How do you grip a helical surface where oily and charged side chains lie side by side? A binder has to cover the nonpolar groups while leaving each charge either a partner or access to water. That is the problem posed by our target, a histidine kinase from Pseudomonas, of which we may have just one domain.

Here is the target: MEGEYPTLLDVFLTDSENRISRLRQLMGASVFDLQELSMLAHSFKGSSSNMGALRLADLCRELEERSRRADSSGLGELLAALDLEYSTVRRLFDAERQFFTAHP

And here is our starting nanobody: QVQLQESGGGLVQAGGSLRLSCTTSGFDLDDILMSWFRQAPGEEREFVGRIIYYVGIRRYADSVKGRFTISRDNAKNTFYLQMNSLKTEDTAVYYCAAGTPDSPELYWGQGTQVTVSS

In silico complex, binder last:
């Protein structure tokens, strides 16, 4: 298990940046694919939960649920909340990585 | 001004329990990464555990896993290290140390002595 933790953090952050970038693109589209949004939210929920980012996972679950039922009300606010929460998680995981590396 | 103060150290028999406290000031509690370290005489400082409370992560050194638990009291800006099933090799000065994403270095408390007798 030694050395595996920083790699898990790196993989999570890299995958999450890609998902957030895709989510932002979907928000900018005049017509967006609710099925793609649902699938993206589902996978992001799973990885977030596995890494202990439970608030992020909860927001992804809400997004997945609304996408499945084609409910666009408040979707913009939900995606903005998800983006802000990911920013917080990223900052904390980056700090954890730095402190892990500095620890002898 | 950022400050950390440990308390709760003392003398305890092997197999016993002790709870250390770390009272913080000057930190955004939703941003804090709080660590416990220990240092025995003549040895380098050793990582014990860390909590990233906002995301619910707790990580521990293998030597203390299953015996030590870190927690937080949100109302009192206080973090705890619960030490159970103590061994003589747990004898050390215990330090809390805090960091945030905006600060690249840890802020350290003054330490509290834990002595485990056989």
């Amino acid at each position: 298990m030694e050395g595996e933790y920083p790699t898990l953090l790196d993989v999570f952050l890299t995958d999450s940046e890609n998902r957030i970038s895709r989510l932002r693109q979907l928000m900018g589209a005049s017509v967006f694919d609710l099925q793609e949004l649902s699938m993206l939210a589902h996978s992001f929920k799973g990885s977030s939960s596995n890494m202990g980012a439970l608030r992020l996972a909860d927001l992804c679950r809400e997004l997945e649920e609304r996408s499945r039922r084609a409910d666009s009300s408040g979707l913009g606010e939900l995606l903005a909340a998800l983006d802000l929460e990911y920013s917080t998680v990223r900052r904390l995981f980056d700090a954890e990585r730095q402190f892990f590396t500095a620890h002898p | 001004q950022v400050q950390l103060q440990e308390s709760g150290g003392g003398l305890v028999q092997a197999g016993g329990s002790l709870r250390l406290s770390c009272t913080t000031s000057g930190f955004d509690l939703d941003d804090i990464l709080m660590s416990w370290f220990r240092q025995a005489p003549g040895e380098e400082r050793e990582f014990v555990g860390r909590i990233i409370y906002y995301v619910g992560i707790r990580r521990y050194a293998d030597s203390v896993k299953g015996r030590f638990t870190i927690s937080r009291d949100n109302a009192k800006n206080t973090f705890y290290l619960q030490m159970n099933s103590l061994k003589t090799e747990d004898t050390a000065v215990y330090y809390c140390a805090a960091g945030t994403p905006d600060s690249p270095e840890l802020y350290w408390g003054q330490g509290t002595q834990v002595t485990v007798s056989s």

Numbering runs sequentially along each chain, with no antibody scheme. Every structure and binding effect here comes from a prediction model, and none has been measured in a laboratory. We compare each mutant with the reference, meaning the best design so far, beginning with this nanobody. Mutations are always in the binder.

## L33I

We begin in CDR1, where Leu33 rests against the target's Ala95, Glu96 and Phe99, and change it to isoleucine. This is predicted to be severely damaging, and no reliable bound arrangement emerges. Isoleucine is just as large but branches nearer the backbone, so shape probably matters here.

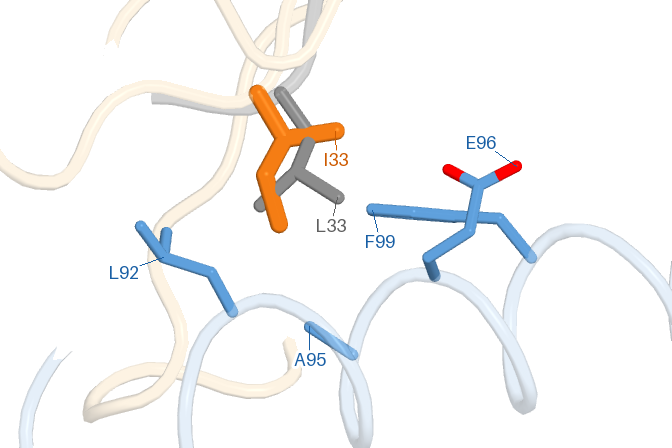
L33I beside target Leu92, Ala95, Glu96 and Phe99, with the old side chain gray, the new one orange and target residues blue. Each close-up shows one of several predicted models, with close polar atoms joined by dashes; the text follows the consensus of the predictions, so the two can differ.

## D30L

Nearby, Asp30 only grazes the target's Leu92. What if it becomes leucine? The mutation is predicted to be tolerated, with essentially no change, so we keep the reference. Leu30 also just grazes that residue, while contact with target Phe93 passes from the binder's Val55 to its Ile52. The position seems too peripheral for leucine to bury much surface.

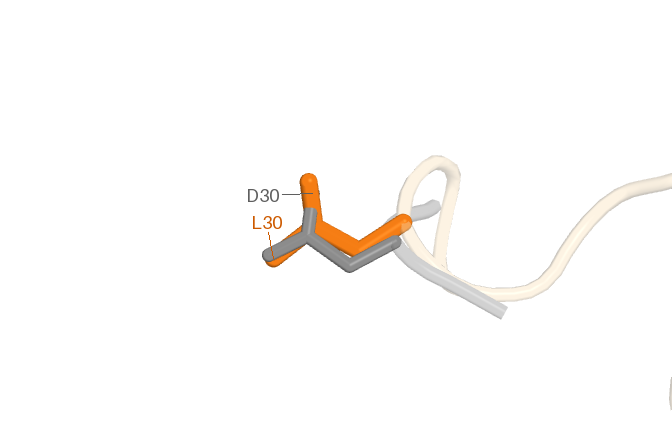
D30L, with no target residue near enough to be drawn.

## R59N

Arg59, in CDR2, lies against the target's Tyr5 and Phe100 and forms a salt bridge with its Glu96. With asparagine here, the mutant is far inferior by the score and cannot be placed confidently on the target. A short, neutral side chain presumably supplies neither the reach nor the charge of arginine.

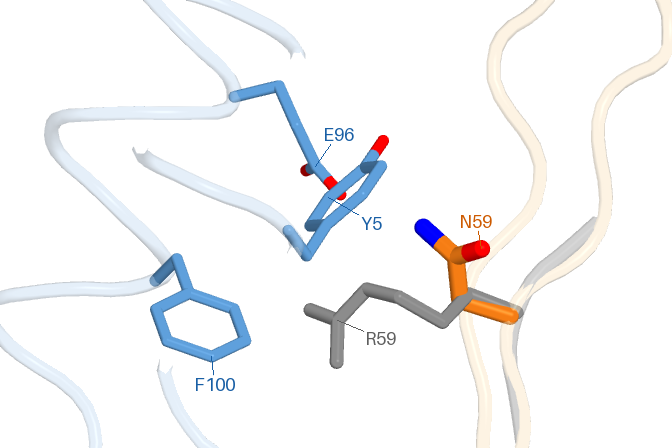
R59N laid onto the reference pose, with target Tyr5, Glu96 and Phe100.

## I52L

Now leucine replaces Ile52, a CDR2 residue touching the target's Leu92 and Glu96. The swap is predicted to be damaging, and the binding geometry becomes uncertain. Since hydrophobicity hardly changes, the likely issue is how the relocated branch fits against the helix.

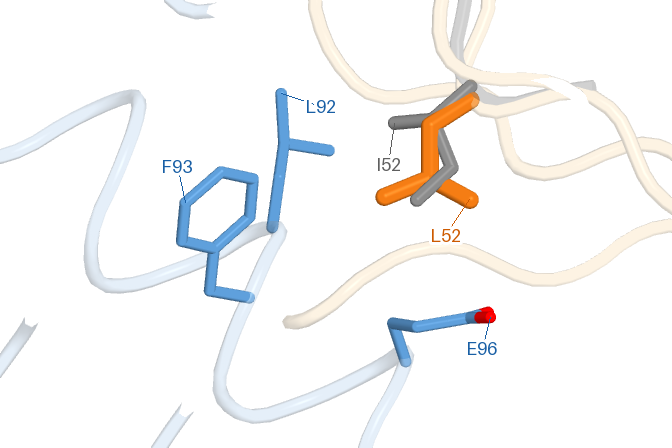
I52L alongside target Leu92, Phe93 and Glu96.

## L106F

Over in CDR3, Leu106 meets the target's Phe99, and we try phenylalanine in its place. By the score, this is greatly inferior. We get no trustworthy complex to inspect, but the larger, rigid ring may not fit where leucine does.

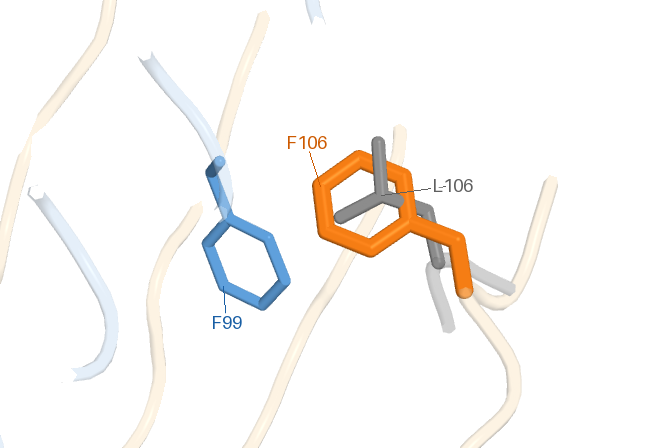
L106F superimposed on the reference pose, next to target Phe99.

## I52W+T100M

Here we have two mutations. Ile52, against the target's Leu92 and Glu96, becomes tryptophan, and CDR3's Thr100, which brushes target Phe99, becomes methionine. Together they are predicted to be highly damaging, leaving no dependable pose. Tryptophan could crowd the helix, although we cannot separate its effect from that of methionine.

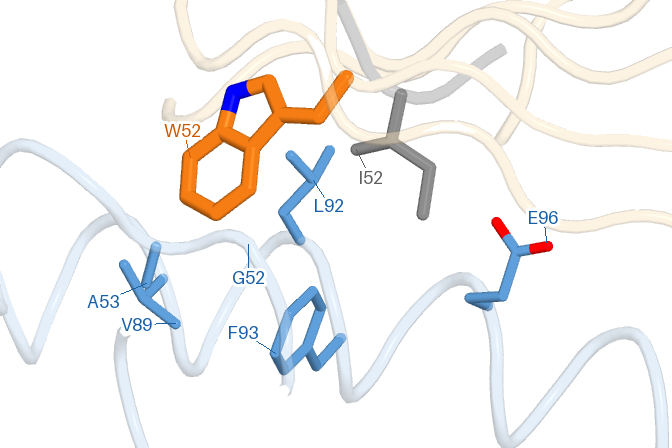
I52W amid target Gly52, Ala53, Val89, Leu92, Phe93 and Glu96.

## G99T+D102N

Within CDR3, threonine replaces Gly99, which scarcely reaches the target's Phe99, and asparagine replaces Asp102, which pairs with the target's Arg91. This mutant is much inferior by the score, and its placement is unresolved. Neutralizing the aspartate would remove a salt bridge, and a branched threonine might distort the loop. Either could be responsible.

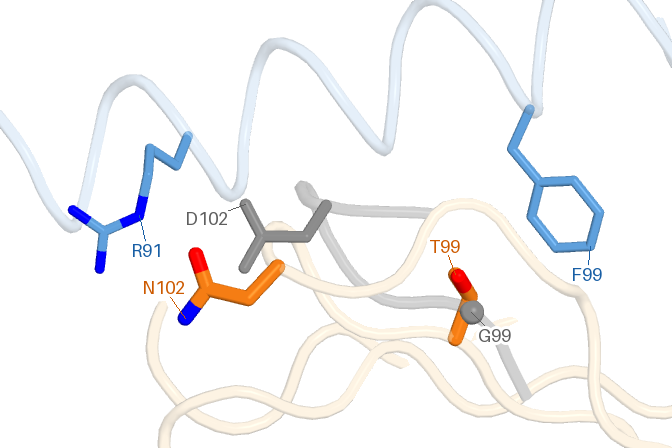
G99T+D102N with target Arg91 and Phe99.

## V55R

Back in CDR2, Val55 sits on the target's Phe93. Turning it into arginine is predicted to be very damaging. No convincing complex appears, plausibly because a long, charged side chain is costly to accommodate at a small nonpolar contact.

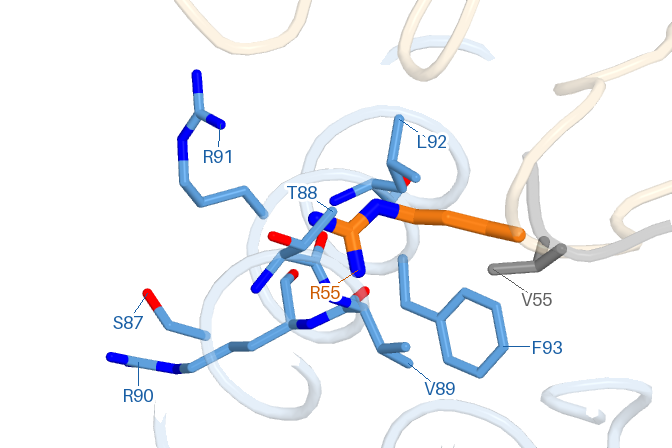
V55R laid onto the reference pose, along the target stretch from Ser87 to Phe93.

## D30F+T100Y

Next, phenylalanine replaces Asp30 and tyrosine replaces Thr100. The old residues make only glancing contact with the target's Leu92 and Phe99, respectively. The result is far inferior by the score, with no settled binding mode. Leucine is tolerated at binder position 30, so losing that charge is an unlikely explanation by itself. The bulk of either ring may be the trouble.

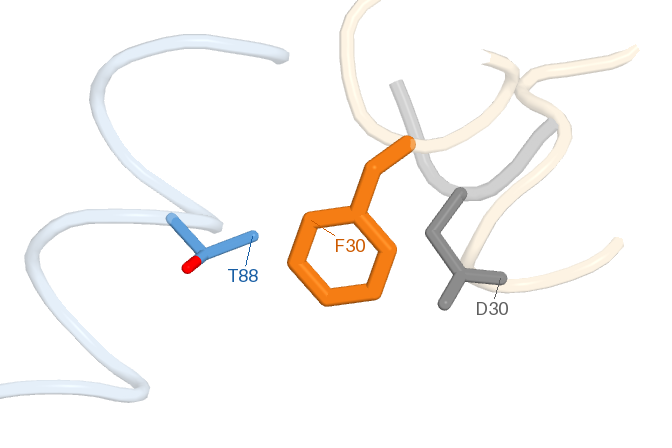
D30F overlaid on the reference pose, near target Thr88.

## L33Q+R59Q

Suppose we put glutamine at both Leu33, which touches target Ala95, Glu96 and Phe99, and Arg59, which engages target Tyr5, Glu96 and Phe100. The combination is predicted to be severely damaging, and the nanobody has no well-defined position. One mutation makes a nonpolar contact polar and the other removes length and charge, so both may contribute.

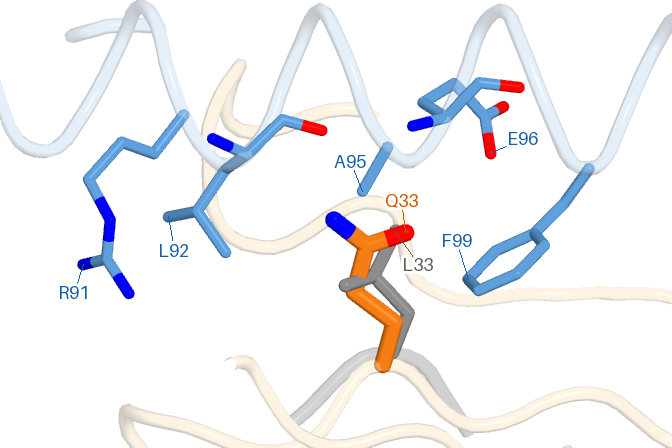
L33Q placed on the reference pose, with target Arg91, Leu92, Ala95, Glu96 and Phe99.

## P101R

Pro101, in CDR3, nestles against the target's Arg91, Leu92 and Ala95. An arginine here is greatly inferior by the score. Without a credible pose we can only infer why: it gives up proline's compact ring and would bring a positive charge close to target Arg91.

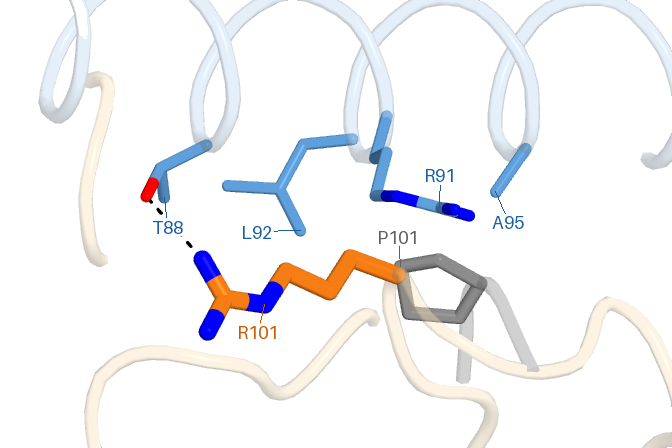
P101R facing target Thr88, Arg91, Leu92 and Ala95.

## P101V

What about valine for that same proline, on the same patch of target Arg91, Leu92 and Ala95? It is predicted to be damaging, though less so than arginine. The complex is again uncertain. Being small and nonpolar is apparently not enough, which suggests that proline's restraint on the backbone matters.

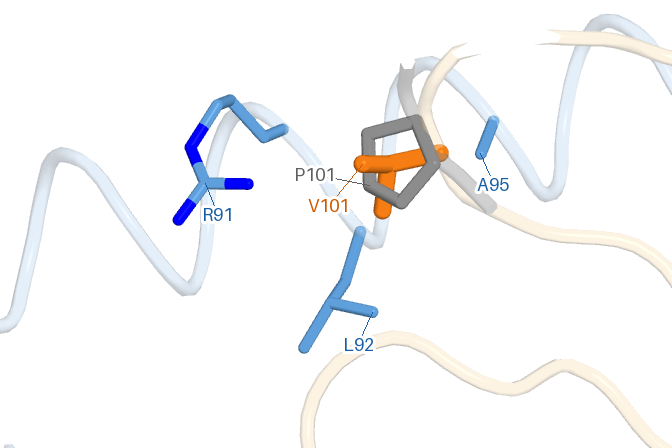
P101V beside target Arg91, Leu92 and Ala95.

## I57L

Ile57, in CDR2, leans on the target's Phe93, and we exchange it for leucine. This is predicted to be strongly advantageous, and the mutant becomes our reference. Leu57 keeps the contact with target Phe93, and the binder's Ile52 now reaches that ring too. Moving the branch may let the hydrophobic cluster settle more snugly. The added contact may not be the whole story, since it also appears with D30L, there at the expense of the binder's Val55 and without benefit.

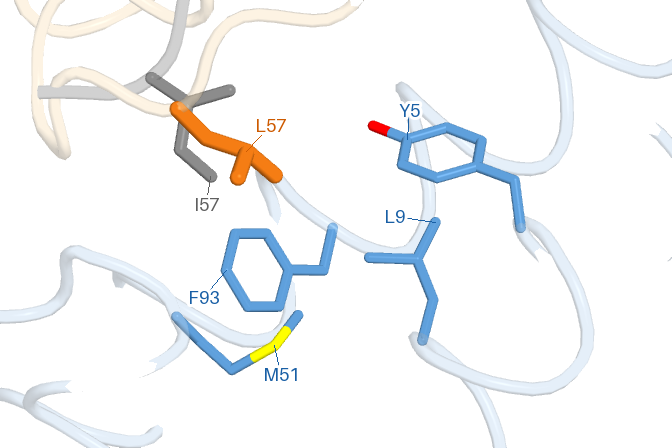
I57L among target Tyr5, Leu9, Met51 and Phe93.

## D28N+D31E

In CDR1, asparagine replaces Asp28, which has no persistent target contact, and glutamate replaces Asp31, which forms a salt bridge with target Arg91. The pair is superior by the score, so both join I57L in the reference. Glu31 preserves the bridge, and the binder's Val55 gains a contact with the target's Gly52. A longer acid may meet the arginine more comfortably, or removing a charge may ease repulsion in this acidic loop. We cannot assign the credit.

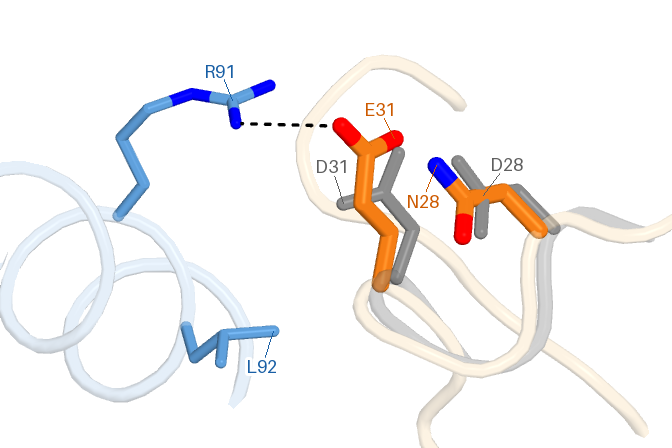
D28N+D31E with target Arg91 and Leu92.

## Y54V+G99V

Tyr54, in CDR2, hydrogen-bonds to target Glu85 and lies across that residue and the target's Thr88 and Leu92. Gly99 just skims target Phe99. Making both valine is predicted to be highly damaging, and no reliable pose remains. Valine cannot reproduce tyrosine's reach or its hydrogen bond, but branching at binder position 99 could also be at fault.

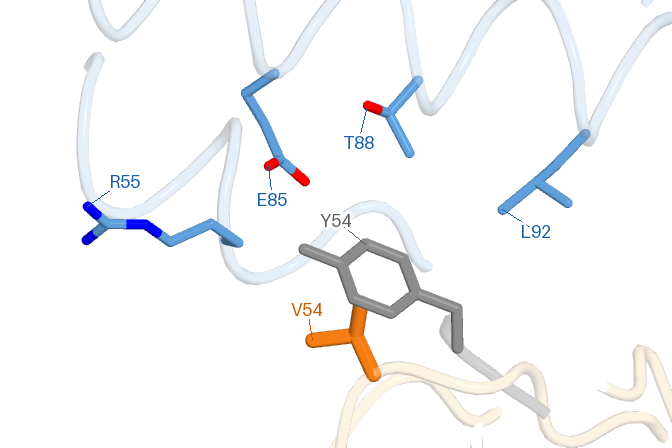
Y54V near target Arg55, Glu85, Thr88 and Leu92.

## P101A

We return to Pro101, against target Arg91, Leu92 and Ala95, this time with alanine. By the score, the mutant is inferior. Ala101 still touches the target's Arg91 and Leu92 but loses its Ala95. Reduced packing may contribute, though loss of the ring's shape and stiffness would better account for all three substitutions here.

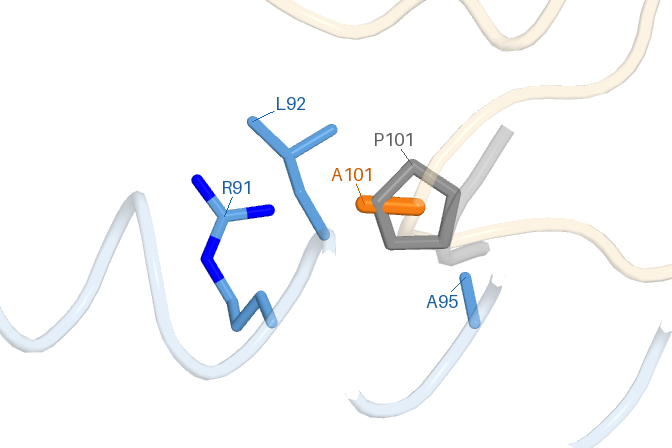
P101A against target Arg91, Leu92 and Ala95.

## R59I

Now isoleucine takes over from Arg59, which spans the target's Tyr5 and Phe100 and pairs with its Glu96. This is predicted to be very damaging. Of those partners, Ile59 retains only Tyr5, and the binder's Val55 also loses target Gly52. As with asparagine, the side chain seems too short for the job, and it offers no charge.

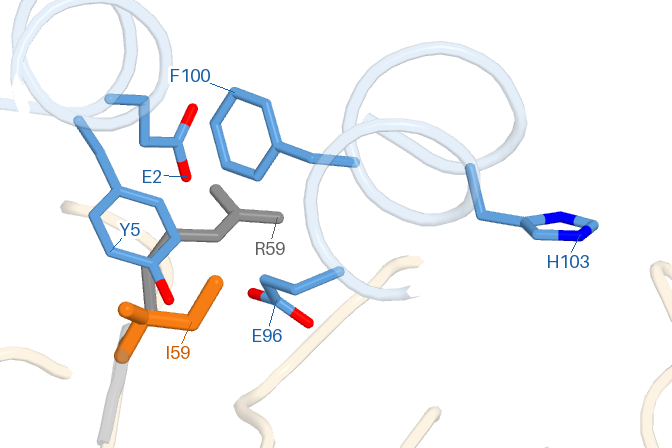
R59I with target Glu2, Tyr5, Glu96, Phe100 and His103.

## R59V+P101Y

This mutant puts valine at Arg59, the partner of target Tyr5, Glu96 and Phe100, and tyrosine at Pro101, the partner of target Arg91, Leu92 and Ala95. It is far inferior by the score, with no clear bound orientation. Single mutations at each position have already fared poorly, so both could contribute.

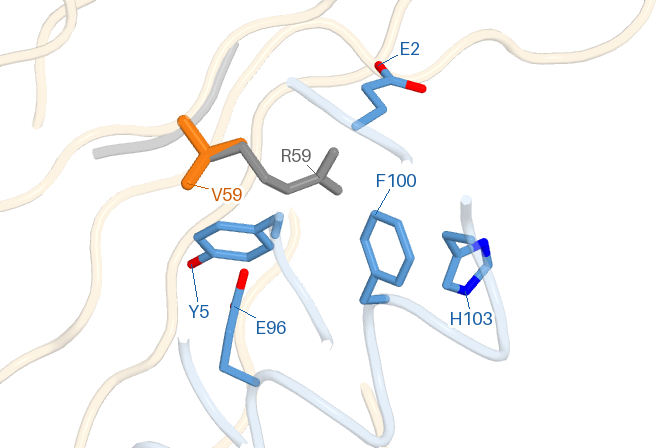
R59V laid onto the reference pose, with target Glu2, Tyr5, Glu96, Phe100 and His103.

## G99Q

Gly99 makes only faint contact with the target's Phe99, and here it becomes glutamine. The mutation is predicted to be advantageous, and we carry it forward. Gln99 itself merely brushes target Ala95 and Phe99, but other contacts rearrange. The binder's framework residues Phe37 and Phe47 now meet target Phe99, with Phe37 leaving target His103. The binder's Leu33 trades target Phe99 for Leu92, and its Arg50 stops packing against target Glu96 while keeping their salt bridge. The benefit is probably indirect, through better aromatic packing.

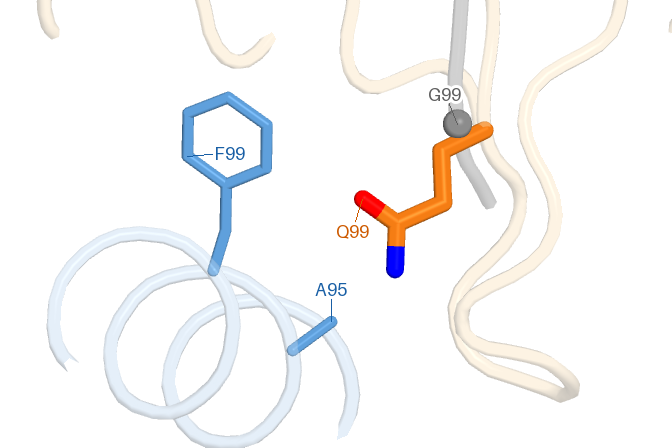
G99Q next to target Ala95 and Phe99.

## What the target asks for

The best design overall is I57L+D28N+D31E+G99Q. It is far superior to the start by the score, and its interface is confidently predicted.

Here is its sequence: QVQLQESGGGLVQAGGSLRLSCTTSGFNLDEILMSWFRQAPGEEREFVGRIIYYVGLRRYADSVKGRFTISRDNAKNTFYLQMNSLKTEDTAVYYCAAQTPDSPELYWGQGTQVTVSS

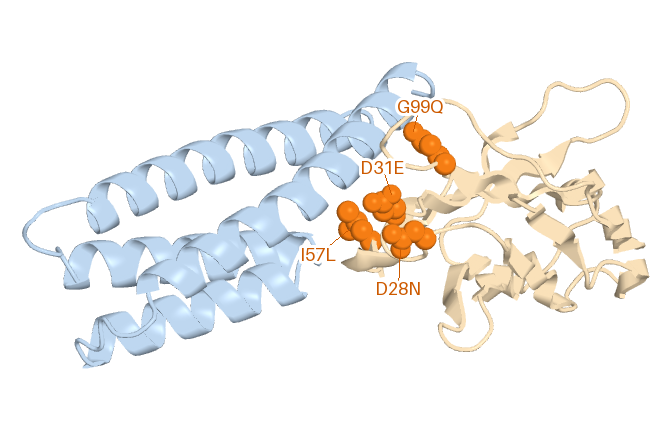
The whole final complex, with the target pale blue, the binder pale orange and side chains that differ from the start as orange spheres.

So what should you take home? The predictions favor a closely fitted nonpolar center over the target's Leu92 and Phe93, built from the binder's Leu33, Ile52, Val55 and Leu57. Even isomers differ: leucine is preferred at 33 and 57, and isoleucine at 52. Beside them, binder position 101 does best with proline's compact, rigid ring, while the framework's Phe37 and Phe47 cover target Phe99.

Around that center, the favored design matches polar groups. The binder's Glu31 and Asp102 pair with target Arg91, its Arg50 pairs with target Glu96, and its Tyr54 hydrogen-bonds to target Glu85. Binder position 59 favors a long arginine, whose final contacts are with the target's Tyr5 and Phe100, and binder position 99 favors glutamine over glycine.

The predictions argue against shortening the binder's Arg59, replacing its Pro101, putting arginine at its position 55 or enlarging its Leu106 to phenylalanine. Bulky residues at binder positions 30, 52 and 100, threonine or valine at 99, and loss of Tyr54 or Asp102 also look risky, though we see those only in double mutants. On this surface, the modelled gains come with the polar partnerships largely preserved and the packing finely adjusted.